Target, a toxin from Enterobacterales (possibly a single domain of it): MKEINLTPKANEDLEDIWSYSQENFGVVKADDYISRFSDIFDVLATHEIGSLRPELGEHIFSLPIEKHVIFFIPSDTAITVIRILNQSQDVLRHLVWR

Starting binder, a nanobody (VHH): QVQLQESGGGLVQAGGSLRLSCAASGSTSGIFRTGWYRQAPGKEREFVAAIFSSGSTKYRDSVKGRFTISRDNAKNTVYLQMNSLKPEDTAVYYCAAFDLGIPASAHYWGQGTQVTVSS

The site was largely helical, with target Trp18 and Ile34 exposed among the acidic Glu15, Asp31 and Asp42. All three binder CDR loops and part of the framework touched it. Numbering is sequential along each chain; substituted residues are the binder's, and their contact partners are the target's. Every structure and outcome reflects a prediction, not a laboratory measurement. Each step modified the parent, the best design up to that point.

## Step 1: Ser56Arg and Lys58Asn

Ser56 had hydrogen-bonded to target Glu15, and Lys58 had rested against Ser19. With both substitutions, the target was predicted to be held more tightly, and this design became the parent. Arg56 formed salt bridges with Glu15 and Asp16 and bonded to the Glu12 backbone. Asn58 lay against Trp18 and hydrogen-bonded to Gln22 and Glu23. Either could have improved the polar match to this acidic helix.

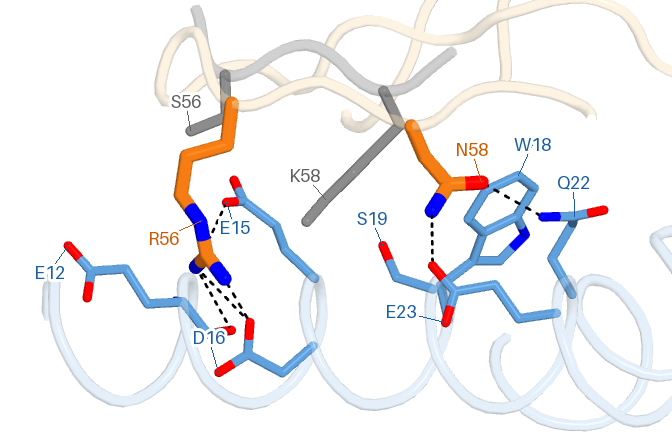
Ser56Arg and Lys58Asn are shown with old side chains gray, new ones orange and target residues, including Glu15, Asp16, Gln22 and Glu23, blue. Here and below, any dashes link polar atoms that lie close in one sampled model; some don't hold up in repeat predictions, and the text doesn't count them.

## Step 2: Ser54Tyr and Gly101His

Ser54 had hydrogen-bonded to target Glu15, and the Gly101 backbone to Ser38. Predicted binding came out far weaker than for the parent. No reliable pose emerged, so crowding by the larger side chains remained a conjecture.

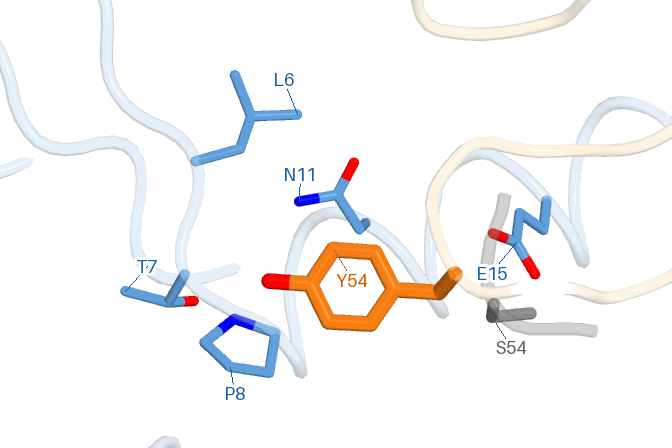
Ser54Tyr is shown near target Pro8, Asn11 and Glu15.

## Step 3: Leu100Tyr and Ser105Glu

Leu100 had touched target Ser38, and Ser105 had hydrogen-bonded to Ser35. Computed binding fell sharply. Tyr100 reached Leu6, but Glu105 found no stable partner, and binder Phe98 and Ile102 lost hydrophobic contacts. Added bulk or a negative charge near an acidic surface may have displaced CDR3.

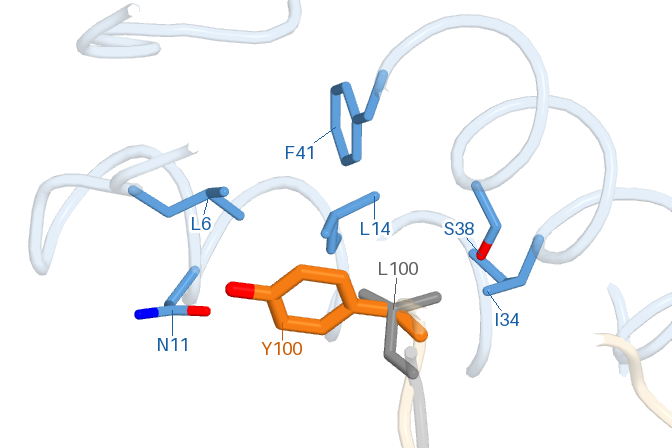
Leu100Tyr is shown near target Leu6, Ile34 and Ser38.

## Step 4: Phe32His and Arg56Tyr

Phe32 had packed against target Leu14 and Glu15, while Arg56 had paired with Glu15 and Asp16. The variant was expected to hold the target far more weakly. It could not be placed with confidence; losing a hydrophobic ring, a positive charge or both might have been responsible.

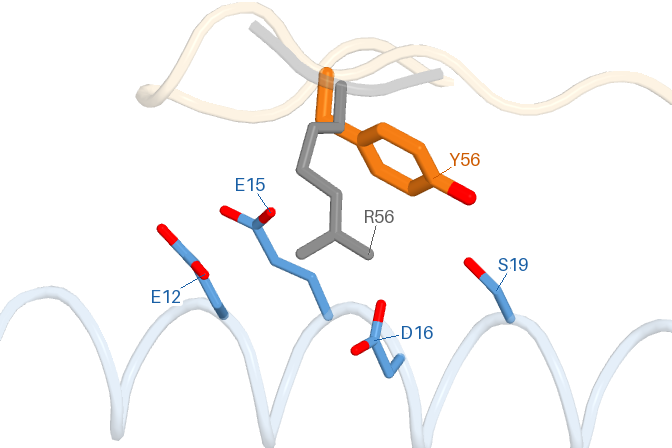
Arg56Tyr is shown near target Glu12, Glu15 and Asp16.

## Step 5: Arg56Gly and Asn58Gln

Arg56 had bridged target Glu15 and Asp16, and Asn58 had bonded to Gln22 and Glu23. Modelled binding came out far below the parent's. The pose was uncertain, but glycine may have loosened CDR2, and glutamine may have been too long for asparagine's hydrogen bonds.

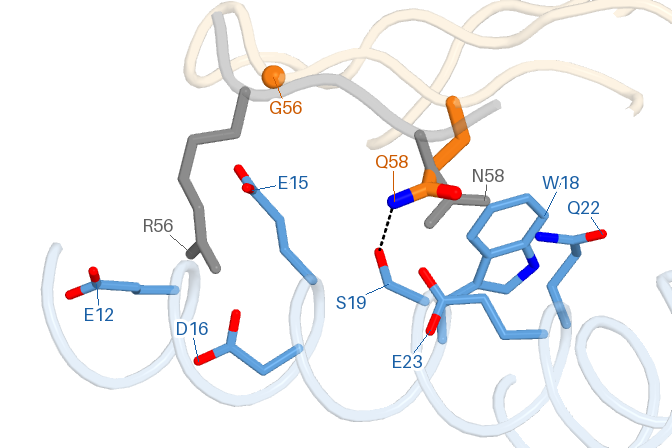
Arg56Gly and Asn58Gln are shown near target Glu15, Asp16, Gln22 and Glu23.

## Step 6: Arg33Tyr and Ile102Arg

Arg33 had lain against target Trp18 and formed a salt bridge with Asp31; Ile102 had contacted Ile4, Phe41 and Asp42. Predicted binding rose greatly, making this the new parent. Tyr33 packed against Trp18 and Asp31 and hydrogen-bonded to the latter, while binder Phe32 gained contact with Ile34. Arg102 only grazed Met1, so tyrosine's combination of ring and hydroxyl seemed the likelier cause, although it was not tested alone.

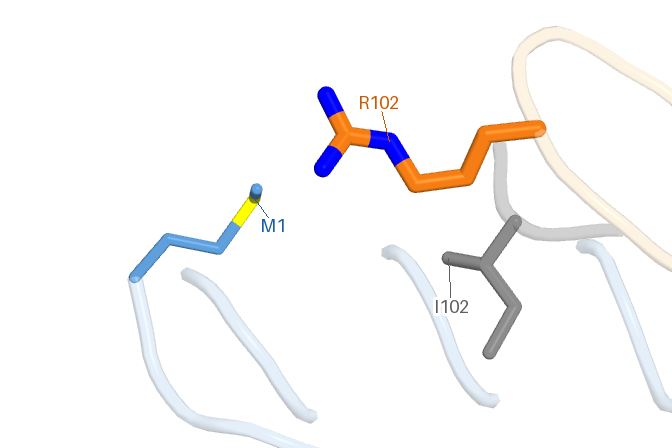
Ile102Arg is shown near target Met1, with the old binder superimposed on the new pose.

## Step 7: Ser53Leu and Phe98His

Ser53 had only brushed target Asn11 and Glu15, whereas Phe98 had packed against Asp31 and Ile34. The predicted hold on the target weakened. Leu53 remained peripheral, and His98 bonded to Asp31 but lost Ile34, suggesting that a polar bond did not replace hydrophobic packing here.

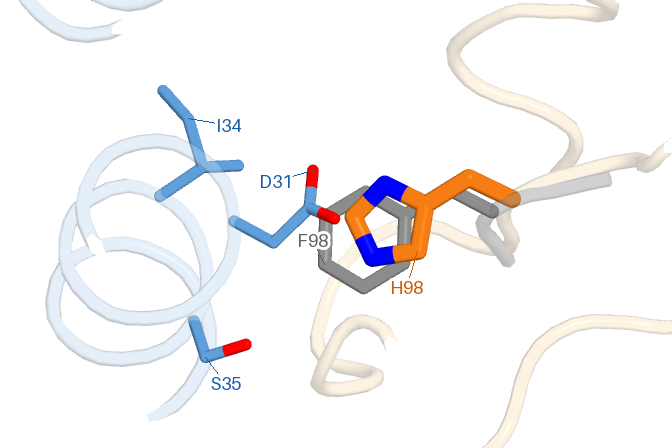
Phe98His is shown near target Asp31, Ile34 and Ser35.

## Step 8: Leu100Ile and Arg102Ile

Leu100 had contacted target Ile34 and Ser38, and Arg102 had scarcely reached Met1. Computed binding came out about equal, and the parent was retained. Ile100 kept the Ile34 contact and a backbone bond to Ser38. Ile102 regained Ile4, Phe41 and Asp42, a patch that apparently added little.

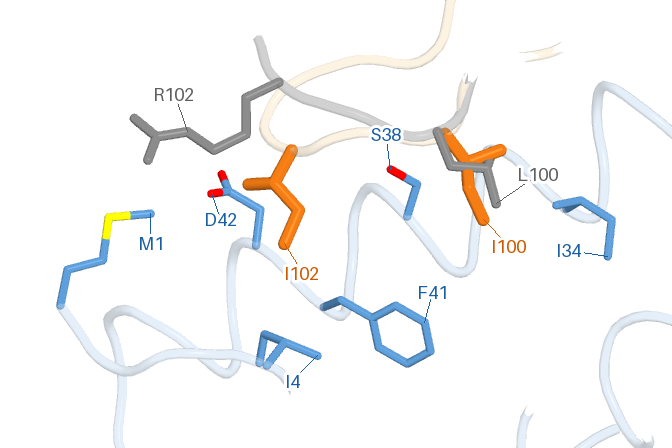
Leu100Ile and Arg102Ile are shown near target Ile4, Ile34, Ser38 and Phe41.

## Step 9: Phe52Trp and Arg56Tyr

Phe52 had rested on target Glu15 and Trp18, beside the Arg56 salt bridges to Glu15 and Asp16. Modelled binding dropped steeply. There was no dependable pose to explain why, though two bulky rings may have overcrowded CDR2.

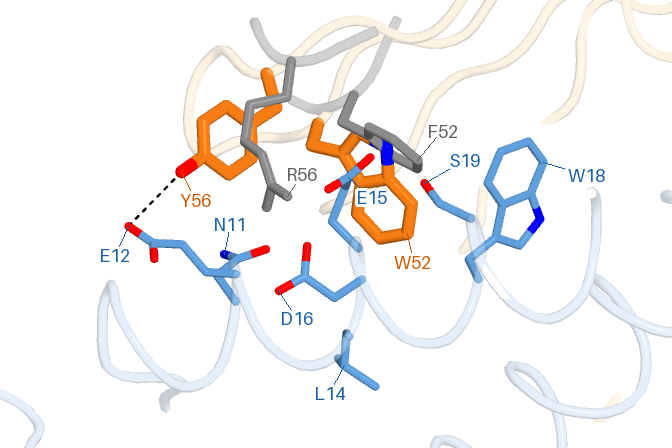
Phe52Trp and Arg56Tyr are shown near target Glu15, Asp16 and Trp18.

## Step 10: Arg56Ser and Arg102Ile

Arg56 had engaged target Glu12, Glu15 and Asp16, and Arg102 had grazed Met1. The target was predicted to be held about as tightly, and the parent stayed. Ser56 hardly reached Glu15, while Ile102 and its neighbors recovered their earlier contacts. Either the salt bridges were dispensable or the CDR3 gains offset their loss.

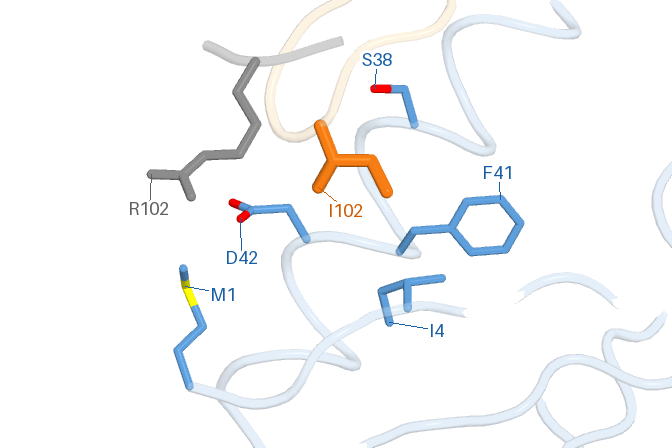
Arg102Ile is shown near target Ile4, Phe41 and Asp42.

## Step 11: Phe32Trp and Ala50Phe

Phe32 had contacted target Leu14, Glu15, Trp18 and Ile34, and Ala50 had touched Trp18. Predicted binding came out far weaker than the parent's. Both replacements kept those contacts, and Trp32 added a hydrogen bond to Asn11. However, binder Phe47 and Asn58 lost Trp18, suggesting that the extra bulk pushed them aside.

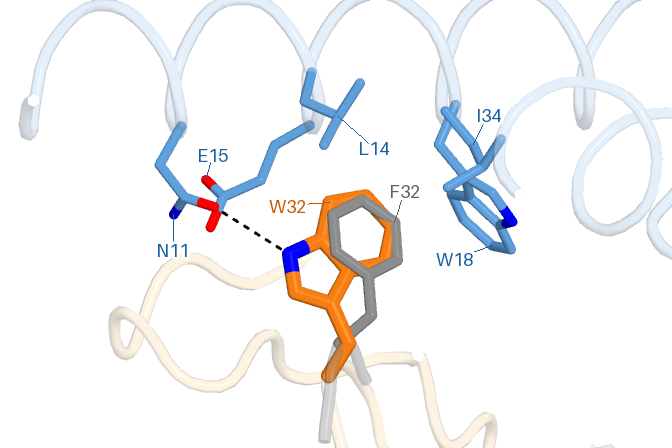
Phe32Trp is shown near target Asn11, Leu14, Trp18 and Ile34.

## Step 12: Asn58Ser and Phe98Val

Asn58 had bonded to target Gln22 and Glu23, and Phe98 had covered Asp31 and Ile34. Computed binding went down. Ser58 kept the Gln22 bond but lost Glu23, and Val98 only skimmed Asp31. The shorter side chains probably gave up more than new contacts elsewhere, including a salt bridge from binder Lys64 to Glu23, restored.

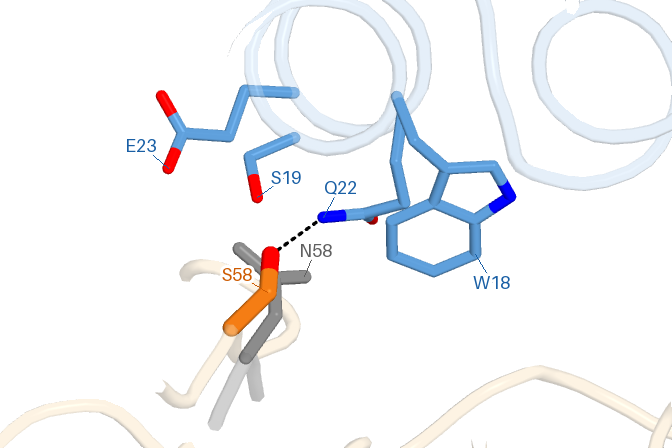
Asn58Ser is shown near target Trp18, Gln22 and Glu23.

## Step 13: Tyr33Trp and Ser54Arg

Tyr33 had engaged target Trp18 and Asp31, and Ser54 had hydrogen-bonded to Glu15. The target was expected to be held more weakly. Trp33 preserved tyrosine's contacts, whereas Arg54 left Glu15 for Pro8 and Asn11. The lost hydrogen bond was a plausible cause, though the larger ring could also have contributed.

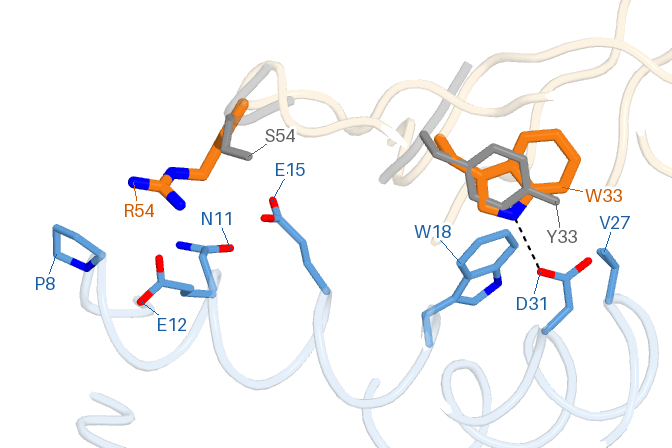
Tyr33Trp and Ser54Arg are shown near target Pro8, Glu15, Trp18 and Asp31.

## Step 14: Phe32Ile and Ala50Tyr

Both original residues had touched target Trp18, with Phe32 also reaching Leu14, Glu15 and Ile34. Modelled binding came out far below the parent's. No trustworthy pose was obtained. As in step 11, a ring at position 50 may not have fitted, but Phe32 was replaced both times.

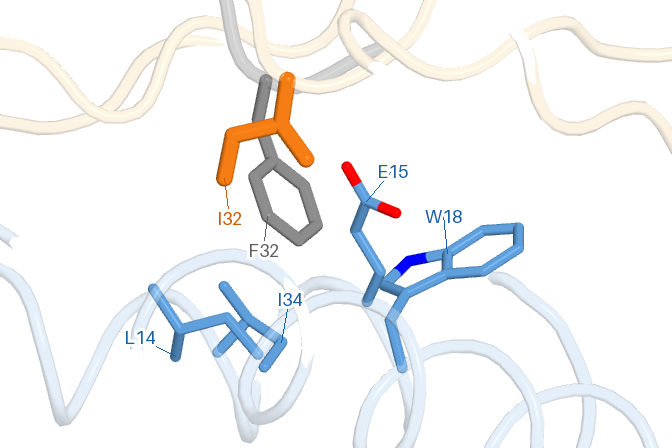
Phe32Ile is shown near target Leu14, Glu15, Trp18 and Ile34.

## Step 15: Arg56Ser and Asn58Lys

Arg56 had paired with target Glu15 and Asp16, and Asn58 with Gln22 and Glu23. On restoring the starting residues, predicted binding fell sharply. Ser56 bonded to Glu15, and Lys58 formed a salt bridge with Asp16 but lost both of asparagine's hydrogen bonds. Since Ser56 had been tolerated alongside Ile102 in step 10, position 58 seemed the likelier cause.

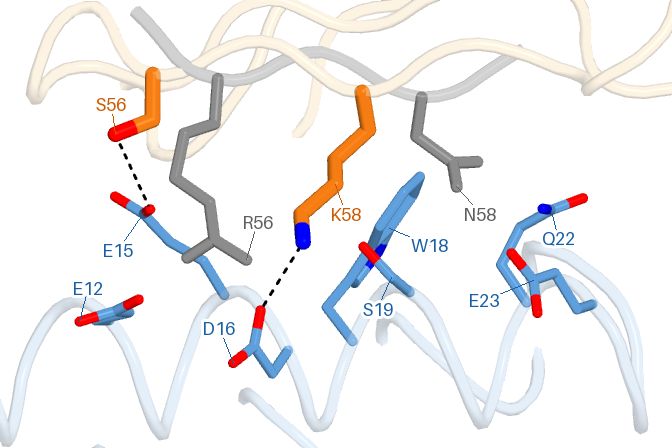
Arg56Ser and Asn58Lys are shown near target Glu15, Asp16, Gln22 and Glu23.

## Step 16: Phe52Tyr and Arg56His

Phe52 had packed against target Glu15 and Trp18, and Arg56 had bridged Glu15 and Asp16. The computed hold on the target was far weaker. Tyr52 added hydrogen bonds to Ser19 and the Glu15 backbone. His56 bonded to Glu15 without salt bridges, and binder Asn58 lost its Glu23 bond. Accommodating the new side chains may have disturbed CDR2.

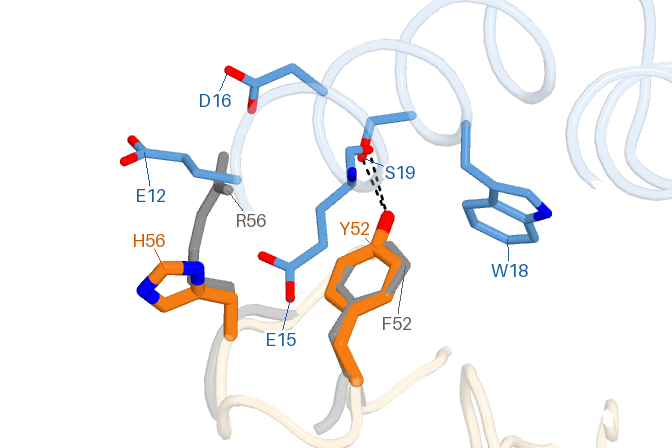
Phe52Tyr and Arg56His are shown near target Glu15, Asp16, Trp18 and Ser19.

## Step 17: Asn58Lys and Pro103Gly

Asn58 had contacted target Trp18, Ser19, Gln22 and Glu23, while Pro103 had just brushed Asp42. Predicted binding came out far weaker than for the parent. Gly103 gained a backbone bond to Asp42, but Lys58 retained only Ser19. This again suggested a role for asparagine, although added loop flexibility could also have mattered.

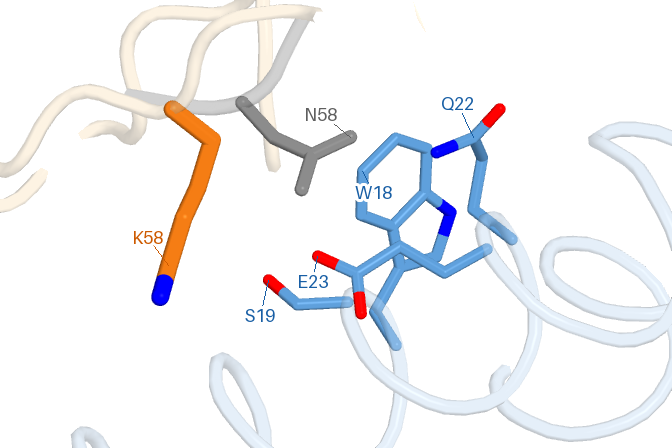
Asn58Lys is shown near target Trp18, Ser19, Gln22 and Glu23.

## Final design and target preferences

The best design came from step 6. It carried Arg33Tyr, Ser56Arg, Lys58Asn and Ile102Arg, had a confidently modelled interface, and was predicted to bind far better than the start.

Final sequence: QVQLQESGGGLVQAGGSLRLSCAASGSTSGIFYTGWYRQAPGKEREFVAAIFSSGRTNYRDSVKGRFTISRDNAKNTVYLQMNSLKPEDTAVYYCAAFDLGRPASAHYWGQGTQVTVSS

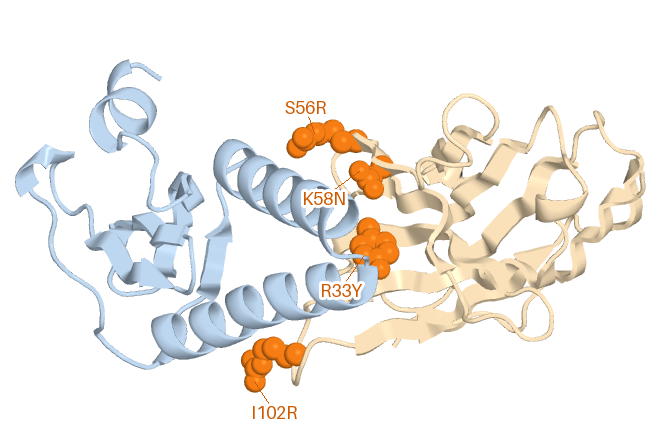
The final complex is shown with the target pale blue, the binder pale orange and side chains differing from the start as orange spheres.

The predictions favored an aromatic cluster around target Trp18, made of binder Phe32, Tyr33, Phe47 and Phe52 with a small Ala50, and hydrophobic Phe98 and Leu100 against target Ile34. Around this core they favored well-placed hydrogen bonds from binder to target: Asn58 to Gln22 and Glu23, Ser54 to Glu15, Tyr33 and His107 to Asp31, and Ser105 to Ser35. Arg56 suited target Glu15 and Asp16, although serine was tolerated alongside Ile102, and position 102 accepted either arginine or isoleucine.

The predictions disfavored designs with larger residues at binder positions 50, 52 or 54, rings at 56, glutamate at 105, or replacements for Phe32, Asn58 or Phe98. Because substitutions came in pairs, these individual preferences remained inferences. Added contacts did not rescue designs that disrupted the packing around target Trp18 and Ile34.